# Substitutions in a minibinder against a methanogen output domain 1-containing protein

The target, a methanogen output domain 1-containing protein from Candidatus Borrarchaeum sp., had this sequence: MAKKMAIPWKFKYEFTMGGWTSNLKAYLYAIREKYGAEAALEIYERVNEMDDRIKNMTNTLKEVFKLEGNNGETFAQWWEVFWEITEMEYIIPERSKTFTRFEVLKCPWTTEPKDISVWCFLSLVGKIAKTINPQATLERPKAMCAGDPHCEYIFKLEE

The starting minibinder, of 94 residues, had this sequence: GAIEFLDYMIEGFKEKGKFFEEHLAPNFSEEEQAFVYEVIDFEIDFTKALKEAVQNDDLDKIVELLNKRNNFMQKKMEKSLQFKEFKEEVDELQ

Predicted starting complex, target first:
């Protein structure tokens, strides 16, 4: 007997698991409502220290695209691959083993409040940088959600 | 406030379960249905535990609970690959 209309796995997965990120944001907003932004950020940072998802994604993309090393050039190549896949608008004005500066010209998170943009910086781009090299520092001198015309990230690795 | 919002989330998950059973379940296999209920039940239990930790101002417990949630969802994502032919689509959701 033929089944009722088949639902693609993508939609079944989205129904089941699609609330993962949005519900996490909702929990963090509830925590922020109770304890304020500084405490909520500290809680989020502690949880992010344990969260392997971004670390695993970083290492998987490195392996699939055979990105070598653990330096500023590796970081630049990692983001080139990611942005080309996602068709983002970007430039990388400076890139070297010890210093990579890139600009993101279009933000996929257009409605994020200012304090959420700090969490995106720490929980995504910062974790990628630390996964590539634990000794690296990441700075974000400019953020579109803070009113700048683009986001700017600087990866530094001291000798 | 925070407690009322968490109560609202609990009711939302219960309504998601009711909607699934009434409108979607016939299009899911028994294994897929069990997977949906397991995730919904986890979110309800998690939200209740989080509510209690917030009521008790137990910040260490809040961190512990959020980490357990991350681990649970990672494990369920890995299991969900048994229902799907290609990993790339799942990776794009992350």
């Amino acid at each position: 007997m033929a089944k009722k209309m088949a639902i693609p796995w993508k939609f079944k997965y989205e129904f089941t698991m699609g609330g993962w990120t949005s519900n996490l944001k909702a929990y963090l907003y509830a925590i922020r409502e109770k304890y304020g932004a500084e405490a909520a950020l500290e809680i989020y940072e502690r949880v992010n220290e344990m969260d392997d998802r971004i670390k695993n994604m970083t290492n998987t993309l490195k392996e699939v695209f055979k990105l070598e090393g653990n330096n500023g050039e590796t970081f630049a190549q990692w983001w080139e691959v990611f942005w080309e896949i996602t068709e983002m608008e970007y430039i990388i004005p400076e890139r070297s083993k010890t210093f990579t500066r890139f600009e993101v010209l279009k933000c996929p998170w257009t409605t994020e409040p200012k304090d959420i943009s700090v969490w995106c910086f720490l929980s995504l781009v910062g974790k990628i940088a630390k996964t590539i090299n634990p000794q690296a520092t990441l700075e974000r001198p400019k953020a579109m959600c803070a009113g700048d015309p683009h986001c700017e990230y600087i990866f530094k690795l001291e000798e | 406030g925070a407690i009322e919002f968490l109560d609202y989330m609990i009711e939302g998950f219960k309504e998601k379960g009711k909607f699934f059973e009434e409108h979607l379940a016939p299009n899911f296999s028994e294994e897929e249905q069990a997977f949906v209920y397991e995730v919904i039940d986890f979110e309800i239990d998690f939200t209740k535990a989080l509510k209690e930790a917030v009521q008790n101002d137990d910040l260490d417990k809040i961190v512990e609970l959020l980490n357990k949630r991350n681990n649970f969802m990672q494990k369920k994502m890995e299991k969900s690959l048994q229902f799907k032919e290609f990993k790339e689509e799942v990776d794009e959701l992350q």

The site was largely helical. It ran from target W9 and F15 past W20 and Y27 to Y35, with a neighbouring stretch around V47. Of the binder's four helices, the first three supplied most of the contacts. All structures and outcomes described here were model-based predictions, not experimental measurements. Each variant was built on the current lead and compared with it. Residues belong to the binder unless assigned to the target.

## K76R

Introducing K76R was predicted to leave binding intact. In helix 3, arginine lay against target M17 as lysine had, consistent with both offering a long aliphatic stem. E85 also reached target W9, but the starting design remained the lead.

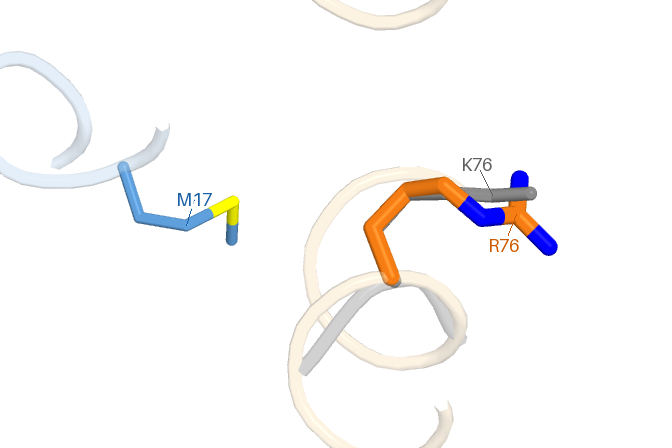
K76R beside target M17, with the old binder laid onto the new pose; the old side chain is gray, the new one orange and the target blue. In every panel, a dashed line is a polar contact in that particular model; some don't hold up in repeat predictions, and the text doesn't count them.

## V54L and R69F

For V54L with R69F, the prediction was improved binding. In helix 3, R69 had touched target W20 and Y27 and hydrogen-bonded to the W20 backbone. Phenylalanine lost that bond but kept both neighbours and added target L24, suggesting that this hydrophobic patch suited a ring better than a charge.

In helix 2, L54 lost valine's packing against target K34, and its backbone hydrogen bond moved from target Y35 to K34. Elsewhere, N71, Q74 and M77 gained contacts, while E43 lost its bond to target Y27. The substitutions could not be credited separately, and both were carried forward.

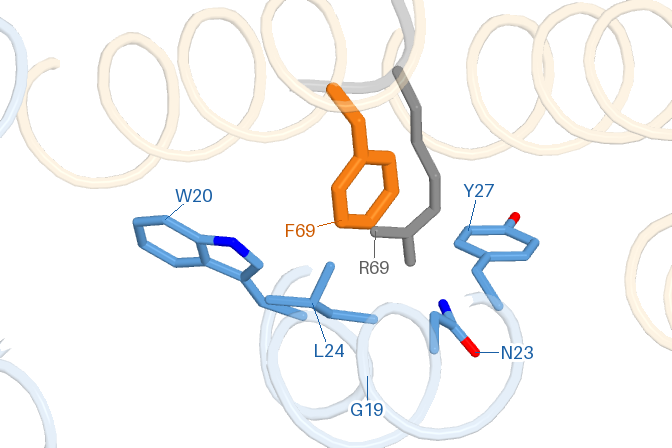
R69F among target G19, W20, N23, L24 and Y27.

## I62F

In this binder, I62F did not alter predicted binding. The larger helix 3 side chain still met target I31 but exchanged target Y35 for Y27. This apparently even trade of aromatic partners was not adopted.

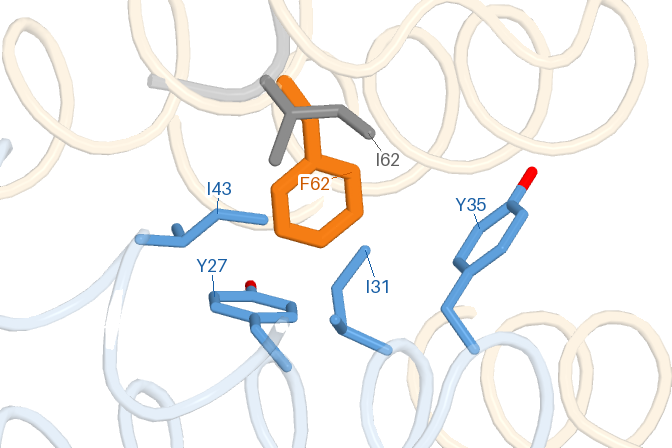
I62F with target Y27, I31, Y35 and I43.

## L24F

L24F yielded a binder predicted to be equivalent to the current lead, which was retained. Leucine in helix 1 had rested on target F11 and F15, whereas phenylalanine found no stable partner. That packing therefore seemed dispensable.

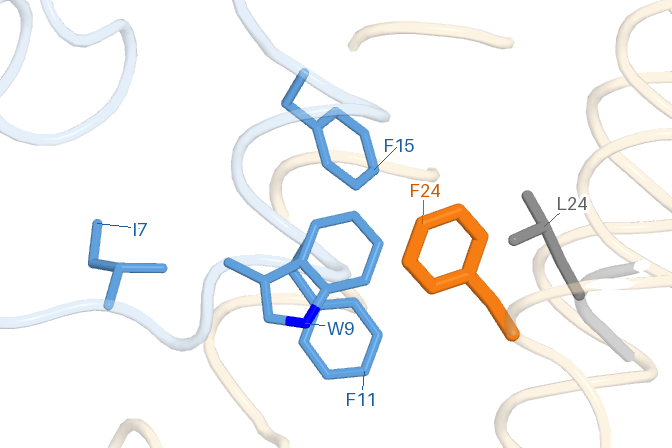
L24F near target I7, W9, F11 and F15.

## N27E

The binder with N27E was expected to bind as avidly as the current lead and was set aside. At the end of helix 1, glutamate formed a salt bridge with target K4 but gave up asparagine's contacts with target M5, including a hydrogen bond to its backbone. P26 also lost its bond to target K4, so gains and losses may have cancelled.

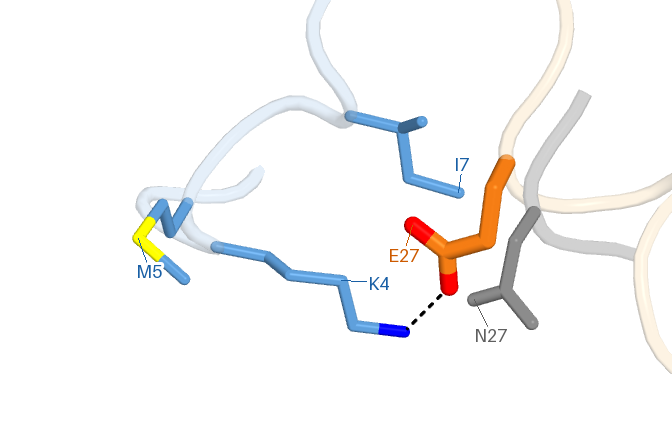
N27E beside target K4, M5 and I7.

## L24N and Q74L

Swapped into the current lead, L24N and Q74L left modelled binding unchanged and were not kept. N24 lost contact with target F11 and F15. In helix 3, L74 preserved glutamine's packing against target W20, R53 and M57 but could not hydrogen-bond to R53. Target F15 meanwhile exchanged its helix 1 partners for V39 and I40, suggesting an adaptable region.

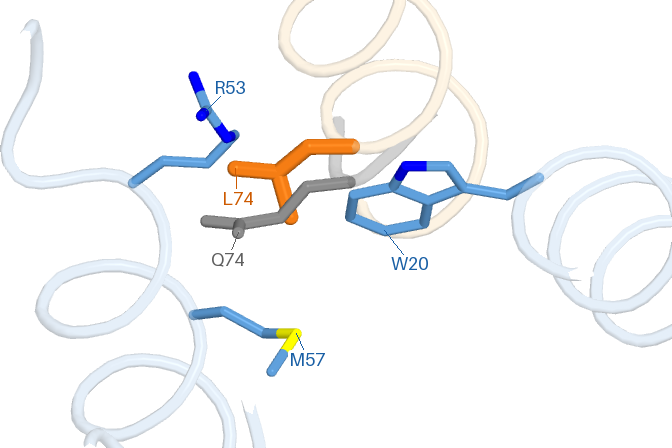
Q74L against target W20, R53 and M57.

## N70Q

Introducing N70Q was predicted to raise binding. Asparagine in helix 3 had hydrogen-bonded to target W20 and touched target R53. Glutamine preserved both interactions and also reached target L24 and V47. Its extra methylene probably filled hydrophobic space while leaving the amide available to the tryptophan. The gain came despite the loss of other contacts, including the salt bridge from D60 to target R46, and the variant became the lead.

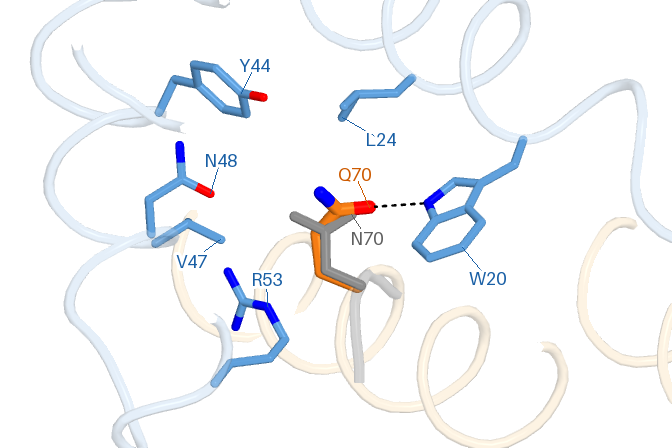
N70Q among target W20, L24, Y44, V47, N48 and R53.

## F28D, D57K and F83M

With F28D, D57K and F83M, all in loops, predicted binding held steady. D28 replaced aromatic packing on target I7 and K12 with a salt bridge to K12. K57 lost aspartate's hydrogen bond to target Y35 and only grazed the surface, while M83 took over phenylalanine's contact with target W9. The lead stayed unchanged.

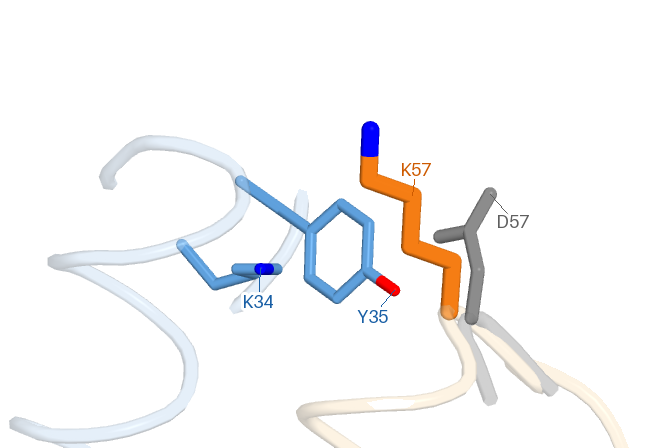
D57K near target K34 and Y35.

## F5V, E43S and Q94L

Together, F5V, E43S and Q94L did not alter computed binding, and none was retained. The smaller V5 lost target A26, and S43 lost glutamate's hydrogen bond to target N23. At the C terminus, leucine settled against target F65, E80 and V81, where glutamine had made no lasting contact. This new packing may have offset the losses.

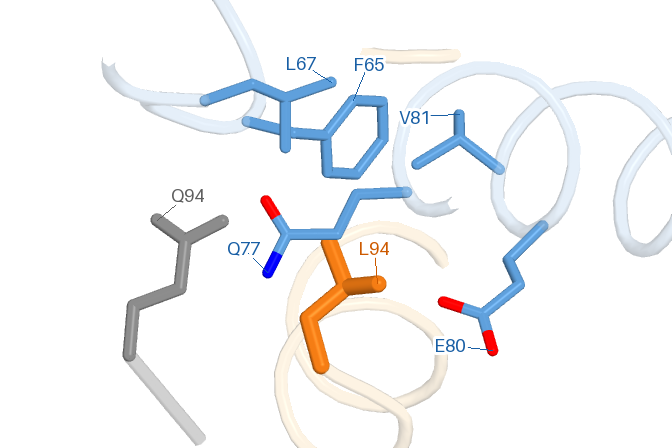
Q94L with target F65, L67, Q77, E80 and V81, with the old binder laid onto the new pose.

## L24Y and D58V

L24Y and D58V yielded a binder predicted to match the current lead, without replacing it. Tyrosine kept leucine's contact with target F15 but not F11. In the loop before helix 3, valine merely brushed target Y35, as aspartate had. Neither side chain found a new partner.

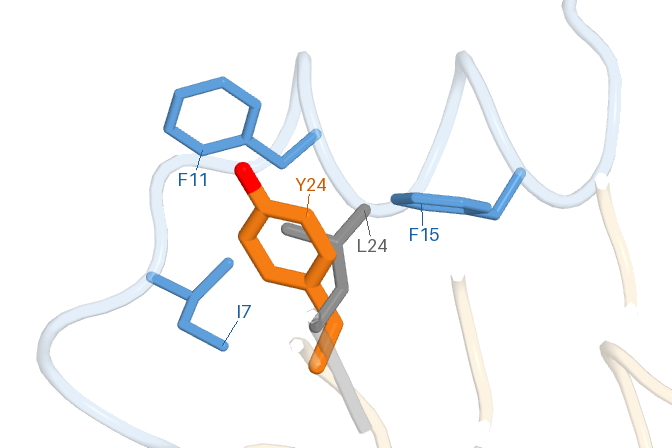
L24Y near target I7, F11 and F15.

## F35H, D58S and E78I

The binder with F35H, D58S and E78I was expected to bind more avidly than the current lead. In helix 2, histidine only skimmed target T16 and M17, on which phenylalanine had packed, and S58 stayed marginal to target Y35. In helix 3, I78 met target T60 as glutamate had, but with an uncharged surface that might suit the threonine methyl group.

Elsewhere, L54, M77 and E85 gained target K34, L61 and W9 respectively, while F19, S80 and F83 lost contacts. These shifts did not clearly explain the improvement or single out one substitution. All three were carried forward.

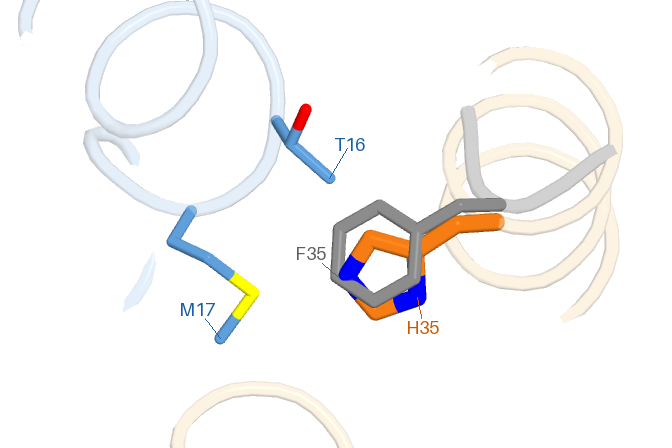
F35H beside target T16 and M17.

## L54F, M73Y and E89L

Swapped into the current lead, L54F, M73Y and E89L impaired predicted binding and were discarded. F54 still covered target A30, I31 and K34 but lost the backbone hydrogen bond to K34. Y73 extended methionine's contact with target W20 to M17 and G19, while L89 lost a marginal approach to target W9 and K10. The binder's A2 also slipped from target Y29 and E33 to A30. The bulkier rings may have unsettled the helices, although no substitution was isolated.

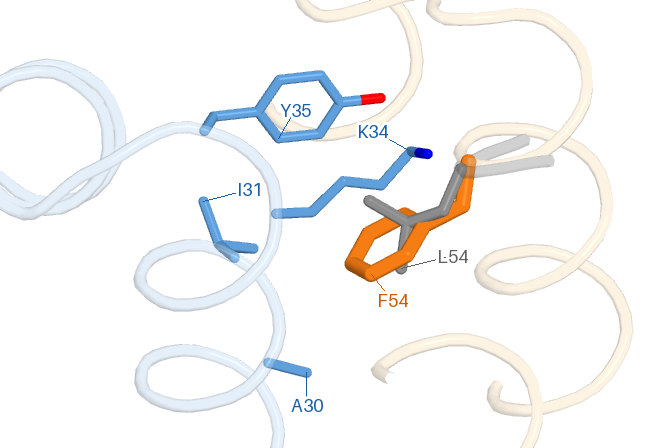
L54F with target A30, I31, K34 and Y35.

## E43T and N71A

Introducing E43T and N71A was predicted to leave binding intact, and the lead was retained. The shorter side chains gave up hydrogen bonds from position 43 to target N23 and from position 71 to target D51. Neither bond appeared essential, although new packing, such as L66 against target Y27, may have compensated.

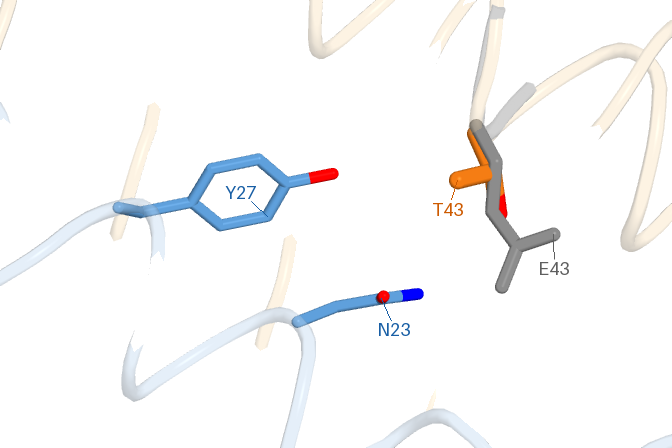
E43T near target N23 and Y27.

## N67Q, K76M and L81Y

With N67Q, K76M and L81Y, all in helix 3, predicted binding deteriorated. Q67 preserved asparagine's contacts with target M50 and D51, and M76 stayed on target M17. Y81 packed against target F65 and I85, which leucine had hardly reached.

The likelier explanation lay elsewhere in the helix, where F69 lost its packing on target W20 and Q70 lost its hydrogen bond to that residue. Which substitution caused this was unresolved, and none was kept.

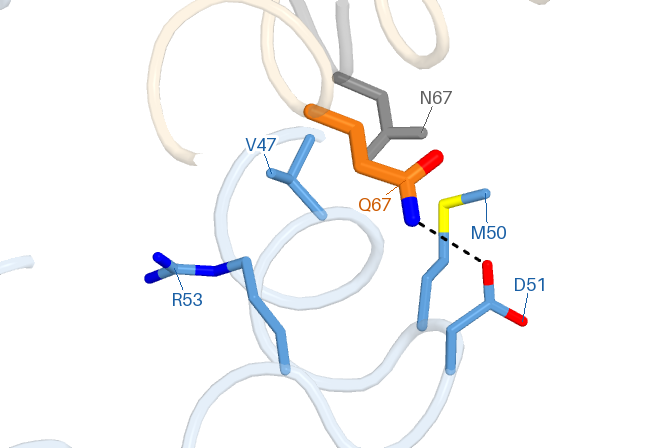
N67Q with target V47, M50, D51 and R53.

## L59P, I62H and N67L

In this binder, L59P, I62H and N67L did not change modelled binding. At the start of helix 3, proline lost leucine's contact with target Y35, while H62 hydrogen-bonded to that tyrosine and relinquished target I31. L67 kept target M50 and traded the bond to target D51 for packing on target V47. Polar and nonpolar exchanges apparently balanced, and the lead stood.

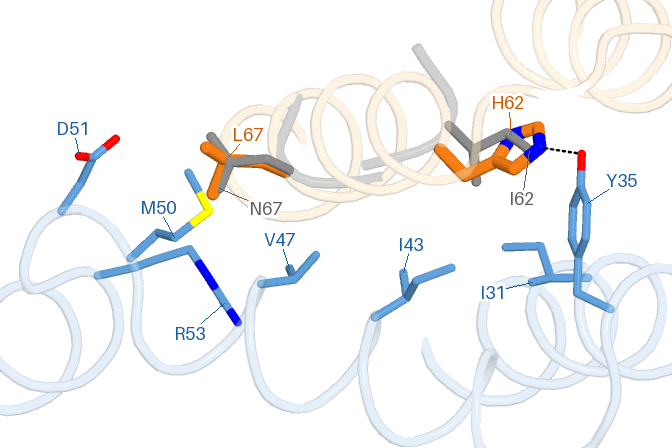
N67L and I62H with target I31, Y35, I43, V47, M50, D51 and R53.

## L24F in the later lead

Applied to this later lead, L24F again yielded a binder predicted to be equivalent, and was not adopted. This time the ring retained target F11 and F15 and added I7. However, F28 lost target I7 and N27 lost its bond to the target M5 backbone, so contacts seemed merely redistributed.

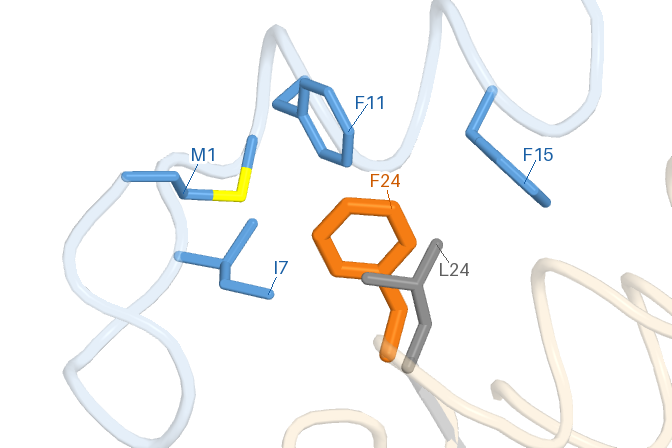
L24F with target M1, I7, F11 and F15.

## M77F and V90I

The binder with M77F and V90I was expected to bind as avidly as the current lead, which stayed in place. F77 kept target Y13, W20 and L61 and exchanged target M57 for F82 and I85. In helix 4, I90 lost valine's contact with target F65. The hydrophobic surface around position 77 thus seemed to accommodate a ring, with no net benefit for the pair.

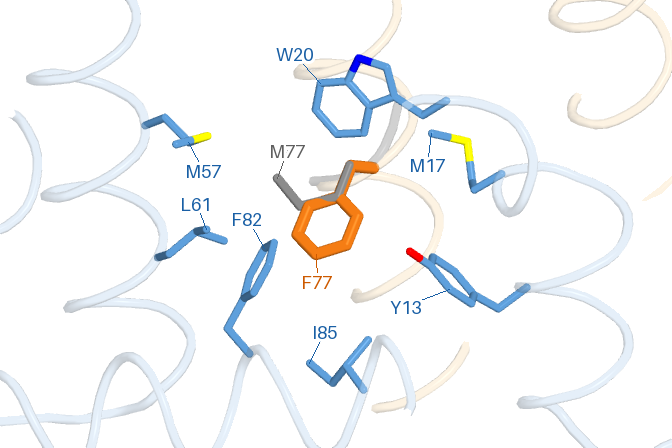
M77F among target Y13, M17, W20, M57, L61, F82 and I85.

## P26Y, D57Y and Q94T

Swapped into the current lead, P26Y, D57Y and Q94T did not alter predicted binding and were not retained. Y26 replaced a backbone hydrogen bond to target K4 with packing on target A2 and K4. Y57 lost target K34 and bonded to target Y35 through the backbone, while T94 lost glutamine's bond to the target F65 backbone. These peripheral positions appeared tolerant.

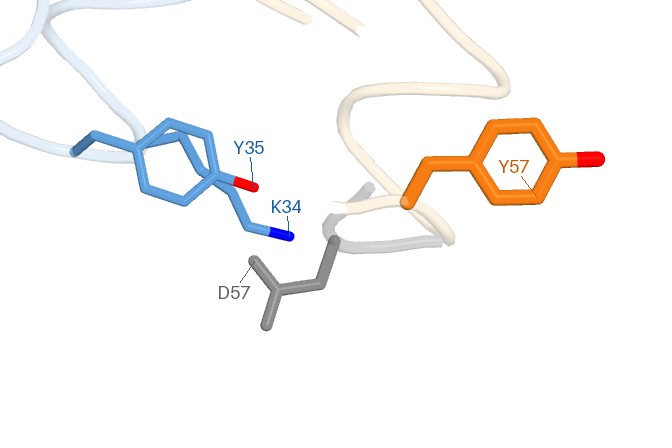
D57Y beside target K34 and Y35.

## The final design and the preferences of the target

The best design carried V54L, R69F, N70Q, F35H, D58S and E78I. It was predicted to bind far better than the starting design, with a confidently modelled interface.

Its sequence was: GAIEFLDYMIEGFKEKGKFFEEHLAPNFSEEEQAHVYEVIDFEIDFTKALKEALQNDSLDKIVELLNKFQNFMQKKMIKSLQFKEFKEEVDELQ

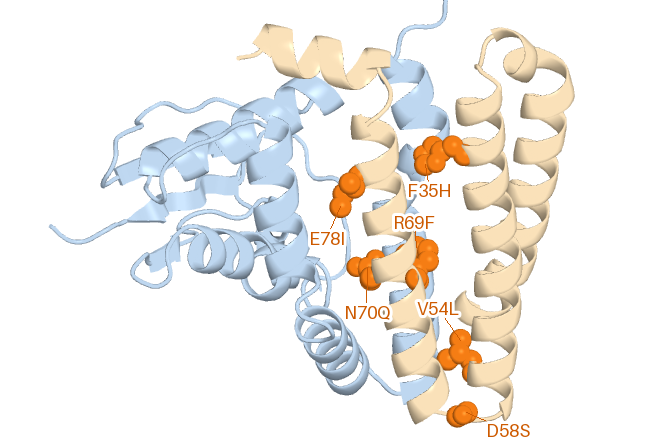
The final complex, with the target in pale blue, the binder in pale orange and the side chains that differ from the start as orange spheres.

The predictions favored close engagement of target W20 and its hydrophobic neighbours by helix 3. The clearest preference was for glutamine at position 70, long enough to touch target L24 and V47 while hydrogen-bonding to W20. Phenylalanine at 69, leucine at 54 and isoleucine at 78 were favored only within combinations. Methionines at 73 and 77 added nonpolar cover around W20, while L6, M9, F46 and L50 enclosed target Y27.

The models were permissive at positions 24, 27, 43, 57 and 62, where neither extra bulk nor exchanged polar contacts brought a net gain. They disfavored the combination with aromatic rings at 54 and 73, and the one with tyrosine at 81, in which contacts to target W20 were lost. Overall, they favored a modest extension into nearby hydrophobic space, and avoiding added bulk that came at the cost of established packing and hydrogen bonds.